# Redesigning a minibinder for a Brevibacillus SMI1/KNR4 protein

The target is an SMI1/KNR4 family protein from Brevibacillus, or possibly one domain of it.

Target sequence: MNDSLVASILKGLKDRLDENNSMAVQLDKGVVYRAVFTFNPPATEQEVVQFENELTVRLPADFRSFLLLHNGAQLFQDEKAGGGYKLLSLERIKDRYYKFKDMPKNLLPVSRNNGDYFFIDADRVRRGSRNYLVRFDHEDDLCDVNLNFETWLDRLIISQGAAFWEWE

Its binding site includes the helical residues Arg92, Arg96 and Lys99, the strand residues Lys86, Arg112, Tyr117 and Phe136, and loops carrying Phe100 through Pro104, Gly115 and His138. The binder is a helical, 76-residue minibinder.

Starting binder: MPSSSLEEIRELARLLGENLSPAKRELIIMNLYDLIEDNEEMLKETGDSSYEERIKILKKLLKKFKKLEKKEEKKR

Co-folded model of the target and the binder:
Amino acid sequence: MNDSLVASILKGLKDRLDENNSMAVQLDKGVVYRAVFTFNPPATEQEVVQFENELTVRLPADFRSFLLLHNGAQLFQDEKAGGGYKLLSLERIKDRYYKFKDMPKNLLPVSRNNGDYFFIDADRVRRGSRNYLVRFDHEDDLCDVNLNFETWLDRLIISQGAAFWEWE
Amino acid sequence: MPSSSLEEIRELARLLGENLSPAKRELIIMNLYDLIEDNEEMLKETGDSSYEERIKILKKLLKKFKKLEKKEEKKR
């Protein structure tokens, strides 16, 4: 997809960050923390194609657009406590994919937060579904997120890192 | 809402007693690797020894889950 919204979503976020790639975030009960953001250098087109060929998958256009801007990132990391959301680089995705031996083979691990893993369901991508994200919680089974990557990212940023998928 | 690191460690310890599917156990093992890496980064950045204590606990939990993984693989 040539018109992915990822670049504009990221610009909106980056415009709010200070010189240390951080911003104040308000949590429940009036707690405030300083969230830090890290954006890796872009993946090359060749790196993306090599990944797709090795794993025999096609990445959705919006996630591919993200990788060509940043080969991984860390979002909403508490400056003192750590945590937040890690968007995995191609190399890390491959590492986790091969380490998950009992997870369905169509699920590509792409993000993690607080024990949750988010996956791209490659079968849904192949079928043309825009709602290809799935999450797995170590307390629960695999659950549909019913979003694509760019919509998930946008809502994560708007909610300031809240687990908005749990709101309904 | 970020969860406390201690609360997550307590929950992971509780899960040792549960009858877990292979996929769920693998996710827990991956989360333990991830938590160890995260706490190692924070120890390096802050120098706060509380991260050192968390890493020790997480490594003990990781060993226990990996031992269970091998035991369950032999049953299959």
């Amino acid at each position: 997809m040539n018109d992915s919204l990822v670049a504009s979503i990221l610009k909106g976020l980056k415009d709010r960050l200070d010189e240390n790639n951080s911003m104040a975030v308000q949590l429940d009960k009036g707690v405030v923390y300083r969230a830090v953001f890290t954006f890796n250098p872009p993946a090359t087109e060749q790196e993306v194609v090599q990944f797709e060929n090795e794993l025999t998958v096609r990445l959705p256009a919006d996630f591919r657009s993200f990788l060509l801007l940043h080969n991984g990132a860390q979002l909403f990391q508490d400056e003192k406590a750590g945590g937040g959301y890690k968007l995995l680089s191609l190399e890390r995705i491959k590492d986790r994919y091969y380490k998950f031996k009992d997870m369905p083979k169509n699920l590509l691990p792409v993000s993690r937060n607080n024990g949750d893993y988010f996956f791209i369901d490659a079968d849904r991508v192949r079928r043309g579904s825009r709602n290809y994200l799935v999450r797995f919680d170590h307390e629960d089974d695999l659950c549909d997120v019913n979003l694509n990557f760019e919509t998930w990212l946008d809502r994560l940023i708007i909610s300031q890192g809240a687990a908005f998928w749990e709101w309904e | 809402m970020p969860s406390s690191s201690l609360e997550e460690i307590r929950e992971l310890a509780r899960l040792l007693g549960e009858n877990l599917s292979p996929a769920k156990r693998e996710l827990i093992i991956m989360n333990l690797y991830d938590l160890i890496e995260d706490n190692e980064e924070m120890l390096k950045e802050t120098g706060d020894s509380s991260y050192e204590e968390r890493i020790k606990i997480l490594k003990k939990l990781l060993k226990k889950f990996k031992k269970l993984e091998k035991k369950e693989e032999k049953k299959r």

All structures and binding changes here come from a computational model, not from measurement. Each round makes one replacement in the parent sequence, the best design up to that point.

## Leucine in place of Ser3

What does leucine do in the loop at the binder's N-terminus? Predicted affinity is about the same. Ser3 has no lasting hold on the target, whereas leucine rests against the target's Asn114 and forms a backbone hydrogen bond with it. Neighboring binder residues reach the target's Tyr33 and Ala81, but these additions bring no clear benefit, and serine stays.

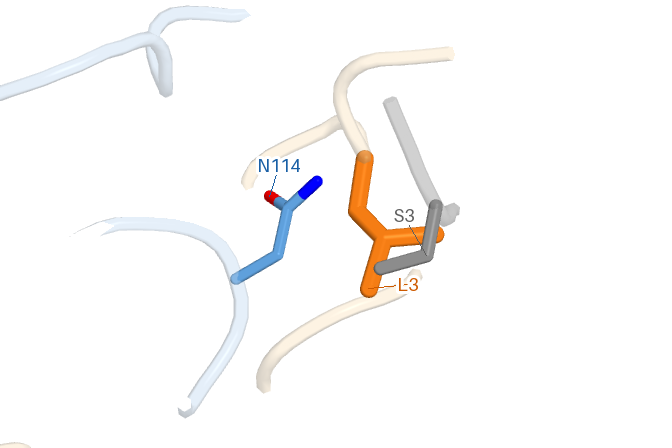
Leucine (orange) in place of Ser3 (gray), with the target's Asn114 (blue). Each close-up shows one of several predicted models, with close polar atoms joined by dashes; the text counts only contacts that most of the models share.

## Leucine in place of Asp38

Can leucine stand in for this aspartate in the binder's second helix? The predicted effect is negative. Asp38 forms salt bridges with the target's Lys86 and Arg112, and with leucine the model cannot place the binder reliably. A hydrocarbon side chain probably leaves those positive charges short of a partner. Aspartate is kept.

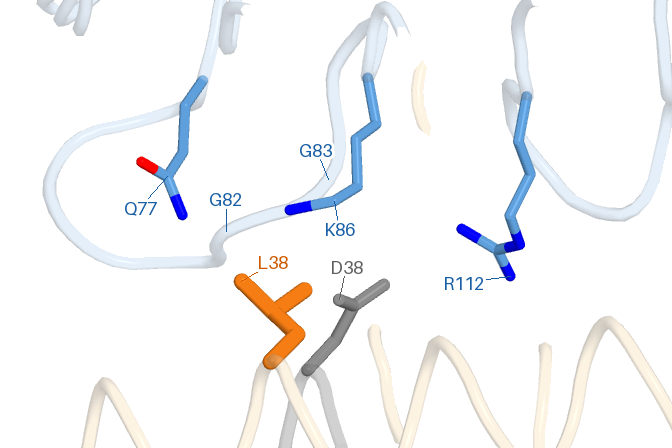
Leucine in place of Asp38, near the target's Lys86 and Arg112.

## Proline in place of Glu8

How does the first helix respond to proline? The calculation is essentially indifferent. Glu8 only grazes the target's Asn114 and Gly115, and proline makes no persistent contact. Proline can disrupt a helix, but here there seems to be little interface to lose. The parent sequence stands.

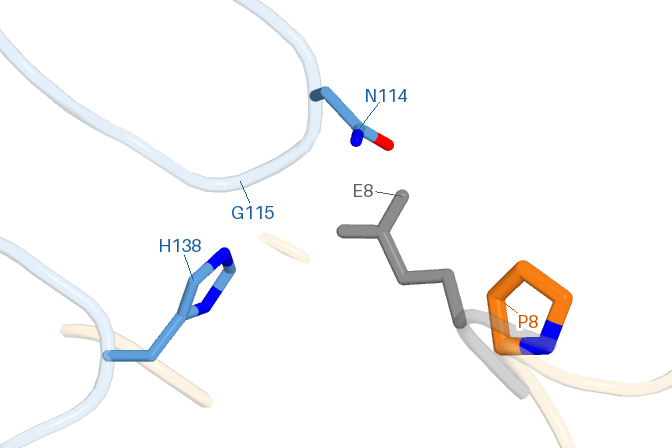
Proline in place of Glu8, with the target's Asn114, Gly115 and His138.

## Methionine in place of Leu15

Does a more flexible hydrophobic residue matter further along the first helix? Predicted affinity hardly moves. Neither leucine nor methionine consistently touches the target, which probably explains the tie. Leucine remains.

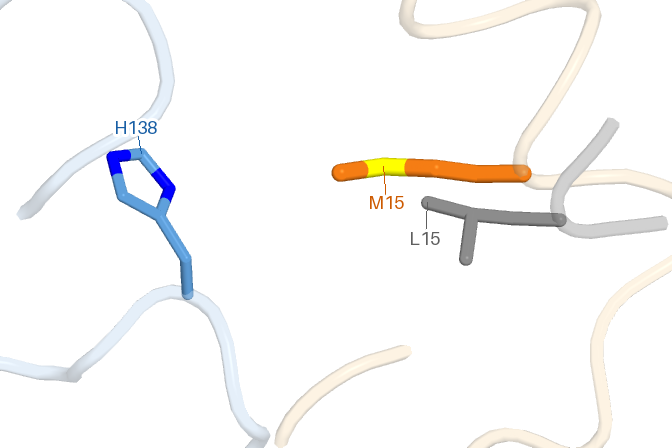
Methionine in place of Leu15, with the target's His138.

## Asparagine in place of Glu41

What happens when this second-helix glutamate becomes a shorter, neutral amide? The predicted effect is neutral. Glu41's salt bridge to the target's Lys86 disappears and the binder shifts. Its Glu8 settles against the target's Asn114, while its Lys24 loses hydrogen bonds to the backbone of His138 and Glu139. The bridge appears dispensable, although the movement complicates that reading. The replacement is not retained.

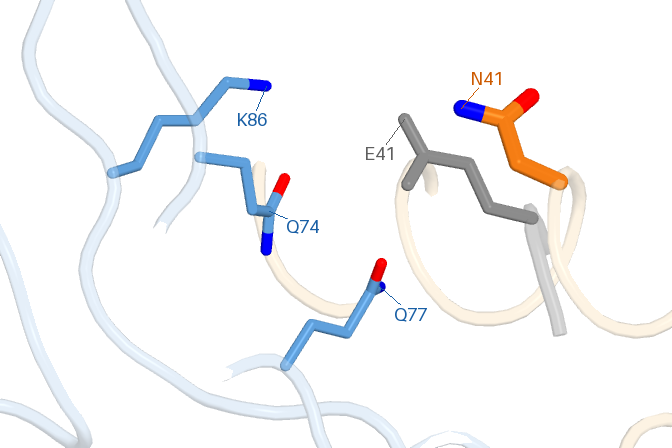
Asparagine in place of Glu41, with the target's Gln74, Gln77 and Lys86.

## Valine in place of Met30

How does a short, branched side chain fare within the second helix? It is strongly favored by the calculation. Met30 lies against the target's Arg96, Lys99, Phe100 and Tyr117, and valine keeps the contacts with Lys99, Phe100 and Tyr117. The binder's Asp34 now nestles against Tyr117, while Pro22, Lys24 and Leu27 give up some packing.

The contacts alone do not explain so large a gain. Compact valine may fit the aromatic patch with less crowding, and it has less flexibility to lose on binding. Val30 enters the parent sequence.

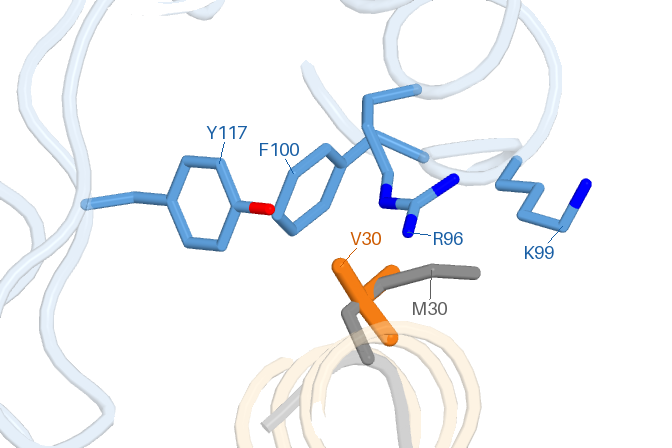
Valine in place of Met30, among the target's Arg96, Lys99, Phe100 and Tyr117.

## Tyrosine in place of Glu37

What about an aromatic ring two turns along the same helix? Predicted affinity is much lower. Glu37 forms salt bridges with the target's Arg92 and Arg96, and the tyrosine variant yields no trustworthy arrangement of the complex. A ring can stack against arginine, but it cannot balance the charge, which seems to be what this spot needs. Glutamate stays.

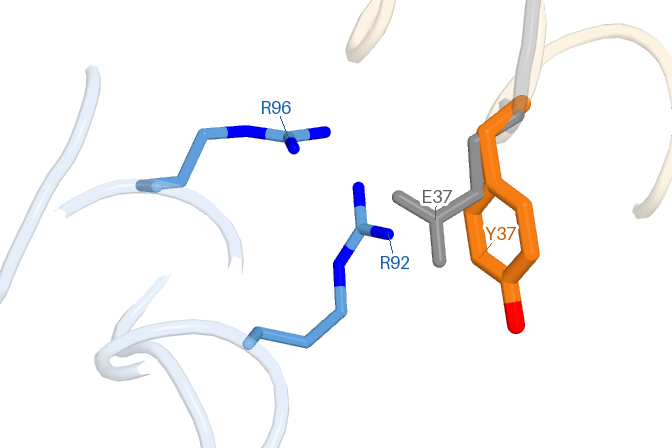
Tyrosine in place of Glu37, beside the target's Arg92 and Arg96.

## Glutamine in place of Asp34

Is a neutral polar residue a match for this second-helix aspartate? The replacement is predicted to impair binding severely. Asp34 pairs with the target's Arg96 and Arg112, hydrogen-bonds to Tyr117, and fits against both Arg112 and Tyr117. With glutamine, the binder's position becomes uncertain.

Glutamine can still form hydrogen bonds, but it is longer and uncharged, and either difference could upset this network. The parent sequence keeps Asp34.

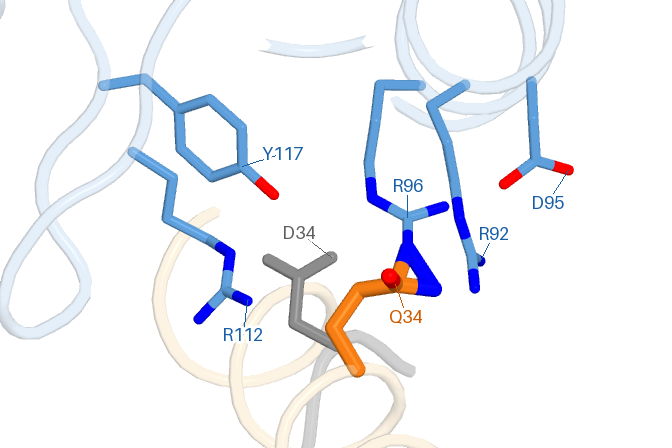
Glutamine in place of Asp34, with target residues including Arg96, Arg112 and Tyr117.

## Arginine in place of Ala23

What does a long, positive side chain do near the start of the second helix? The predicted effect is positive. Alanine touches only the target's Phe136. Arginine preserves that contact and adds a hydrogen bond to the backbone of Asp102 and a salt bridge with Asp141. Its long stem and charged tip plausibly suit a spot where an aromatic ring sits near acidic residues. Arg23 is carried forward.

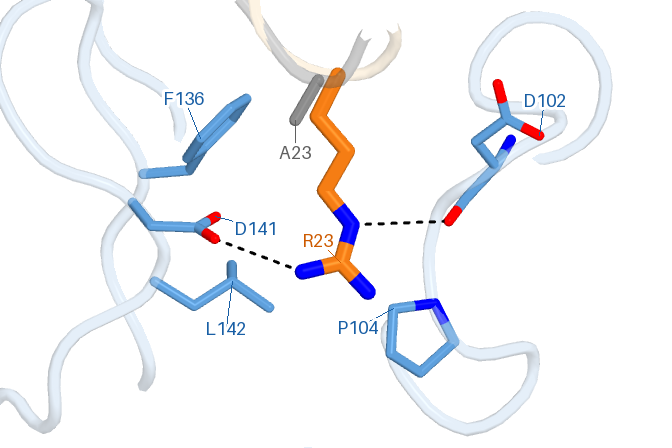
Arginine in place of Ala23, with target residues including Asp102, Phe136 and Asp141.

## Phenylalanine in place of Glu26

How is phenylalanine received one turn further on? It is heavily disfavored by the calculation. Glu26 lies along the target's Phe100, Lys101 and Asp102 and hydrogen-bonds to the backbone of the latter two, despite sitting near Asp102's like charge.

Phenylalanine leans on Lys99 and Phe100 but cannot make those bonds. The binder's Arg23 also loses its bond to Asp102, and Val30 loses touch with Lys99. The backbone bonds apparently count for more than relieving the repulsion, and the replacement is dropped.

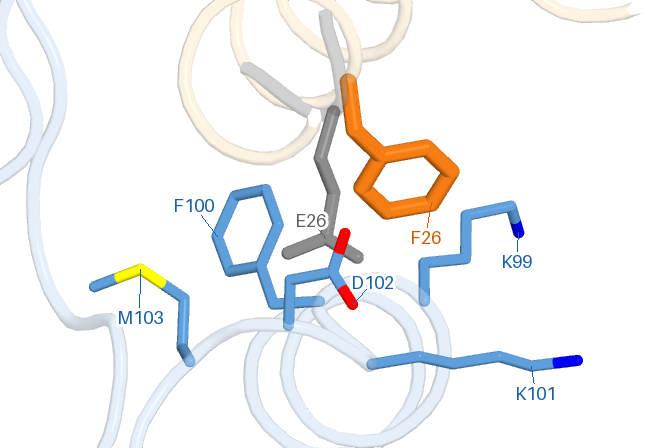
Phenylalanine in place of Glu26, beside the target's Lys99 through Met103.

## Histidine in place of Glu26

And a polar ring at the same position? Predicted affinity is lower. Histidine touches the target's Lys101 and Asp102 and keeps the hydrogen bond to Lys101's backbone, but it lacks glutamate's bond to Asp102 and its contact with Phe100. Keeping part of the bonding may be why it suffers less than phenylalanine. Glutamate remains.

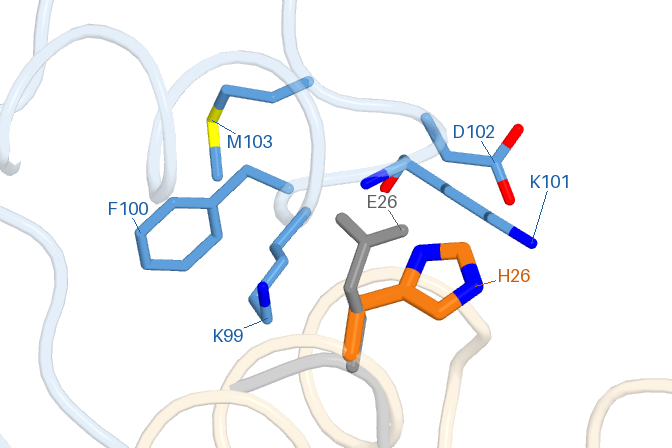
Histidine in place of Glu26, next to the target's Lys99 through Met103.

## Aspartate in place of Glu26

What if the side chain here is an acid one carbon shorter? This replacement is predicted to improve binding. Aspartate retains the hydrogen bonds to the backbone of the target's Lys101 and Asp102 and still rests against Phe100 and Asp102, with the like charge still close. The binder's Pro22 gains contact with Asp102, and Arg23 with Met103 and Pro104.

Taken with the two rings, this suggests that the loop prefers a carboxylate able to accept backbone hydrogen bonds, and that a shorter one lets neighboring residues draw in. Asp26 joins the parent sequence.

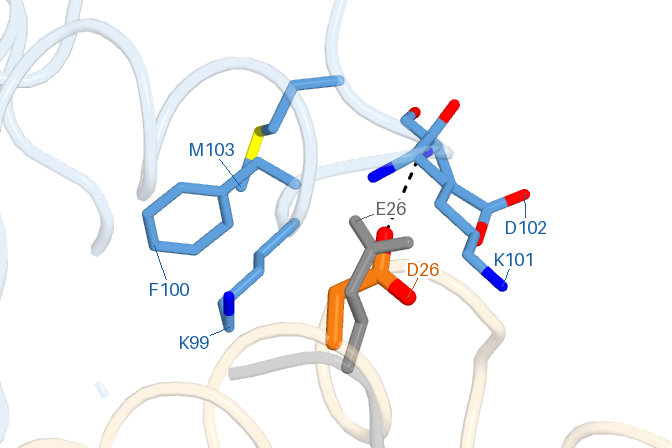
Aspartate in place of Glu26, alongside the target's Lys99 through Met103.

## Tyrosine in place of Leu12

Does a larger, aromatic residue in the first helix make a difference? Predicted affinity is roughly unchanged. Neither side chain engages the target. Contacts shuffle elsewhere, with the binder's Leu27 meeting the target's Tyr117 and its Val30 leaving Arg96, to no evident net effect. Leucine is kept.

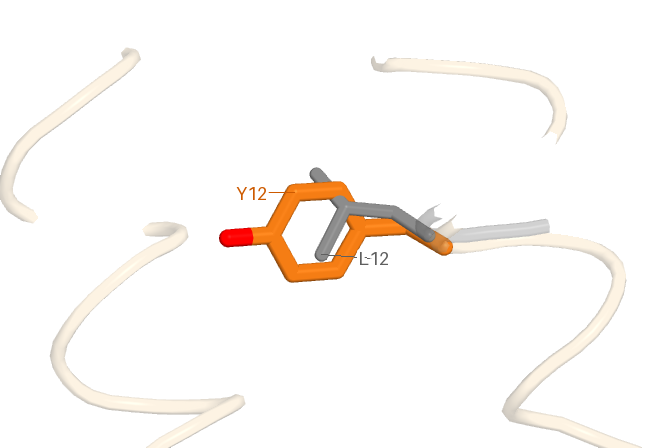
Tyrosine in place of Leu12, with no target residue close enough to show.

## Proline in place of Tyr33

How does proline fare in the middle of the second helix? The calculation disfavors it. The binder's Tyr33 lies against the target's Lys99, a contact proline does not maintain. The binder shifts, and despite some new contacts elsewhere, Val30 parts from the target's Arg96 and Tyr117, and Pro22 from Asp102.

Losing the ring and distorting the helix could both contribute, and this round cannot separate them. Tyrosine stays.

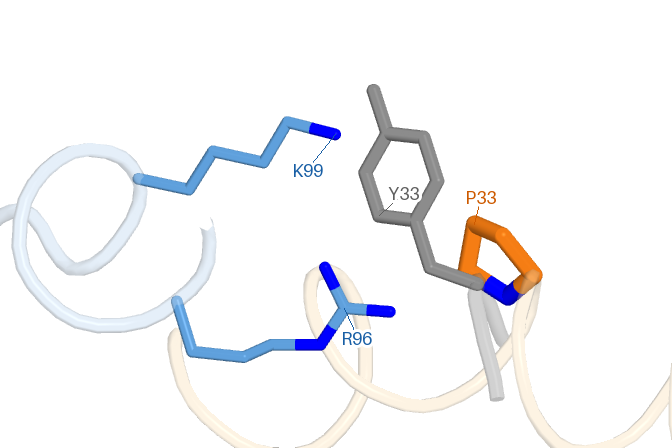
Proline in place of the binder's Tyr33, with the target's Arg96 and Lys99.

## Valine in place of Glu72

What comes of trading charge for a hydrophobic group in the third helix? The predicted effect is negligible. Neither residue has a stable contact with the target. The binder's nearby Glu69 stops packing against the target's Lys101, at no apparent cost. The parent sequence is unchanged.

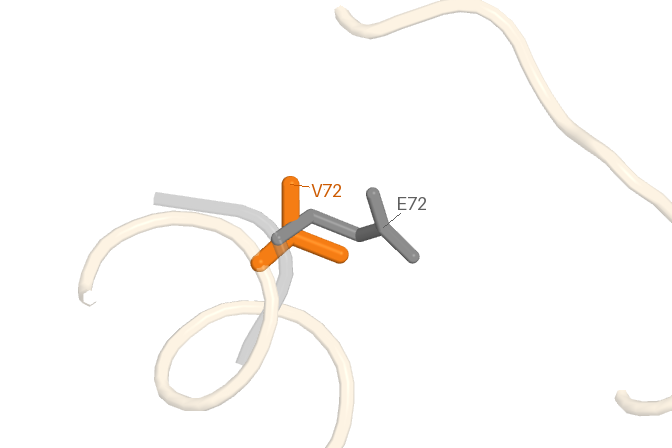
Valine in place of Glu72, with no target residue near enough to draw.

## Glutamine in place of Ser5

Does a longer polar side chain count at the start of the first helix? The calculation has no real preference. Like serine, glutamine finds no regular partner on the target. The binder's Lys24 gains contact with the target's His138 without a clear payoff, so serine remains.

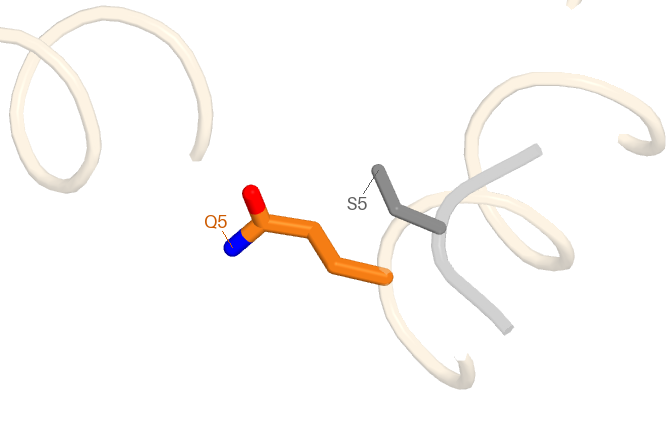
Glutamine in place of Ser5, with no target residue in drawing range.

## Histidine in place of Tyr51

What does a smaller ring do in the third helix? Predicted affinity stays about level. Neither ring makes sustained contact with the target, and a salt bridge that appears between the binder's Arg76 and the target's Asp102 adds no discernible advantage. Histidine is not adopted.

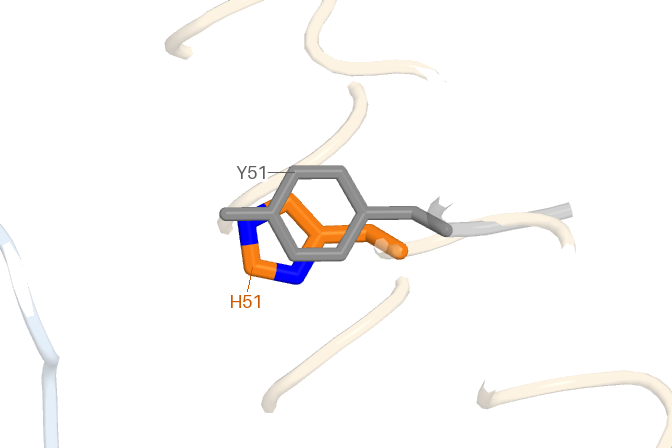
Histidine in place of Tyr51, with no target residue close enough to appear.

## Aspartate in place of Glu73

Does acid length matter near the end of the third helix? Predicted binding is much the same. Both acids form a salt bridge with the target's Lys101, whose flexible side chain can presumably accommodate either. The binder's Arg25 also comes near that lysine's like charge. Glutamate is kept.

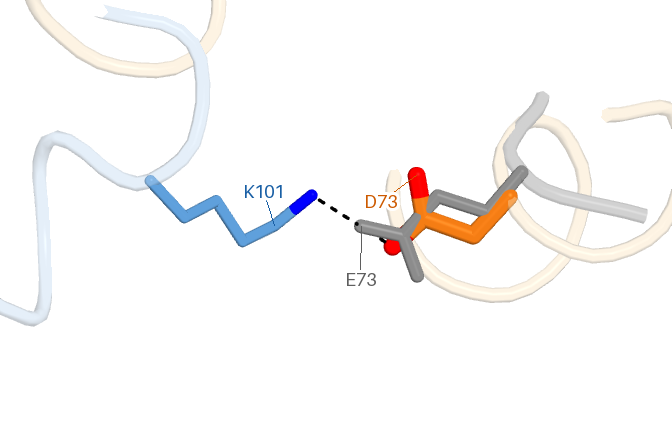
Aspartate in place of Glu73, with the target's Lys101.

## What this target wants from a binder

The best design carries valine in place of Met30, arginine in place of Ala23 and aspartate in place of Glu26. Its predicted affinity is far higher than that of the starting binder, and its interface is modelled with confidence.

Final binder: MPSSSLEEIRELARLLGENLSPRKRDLIIVNLYDLIEDNEEMLKETGDSSYEERIKILKKLLKKFKKLEKKEEKKR

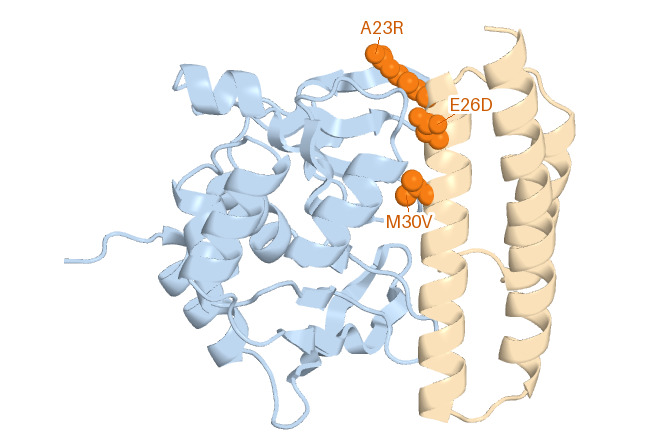
The final complex, with the target in pale blue, the binder in pale orange and the replaced side chains as orange spheres.

The predictions favor an interface carried by the binder's second helix, with acids facing the target's arginines. Asp34 pairs with Arg96 and Arg112, Glu37 with Arg92 and Arg96, and Asp38 with Arg112. The neutral replacement tried at each is disfavored, whereas Glu41's charge appears optional.

At binder position 30, the calculation prefers compact, hydrophobic valine against the target's Phe100 and Tyr117. At 26 it favors a short acid that bonds to the backbone of Lys101 and Asp102, even with a like charge nearby. At 23 it favors arginine, which in the final model spans Phe136 and the Asp102–Pro104 loop, although its earlier salt bridge to Asp141 is absent.

The binder's Leu27 adds contact with the target's Phe100 and Phe136, and its Tyr33 with Lys99. Glu69 and Glu73 pair with Lys101, and either acid is tolerated at 73. The replacements tried in the N-terminal loop and the first and third helices barely alter predicted affinity. What the predictions warn against is neutralizing the acids at 34, 37 and 38, placing a ring at 26, or putting proline at 33.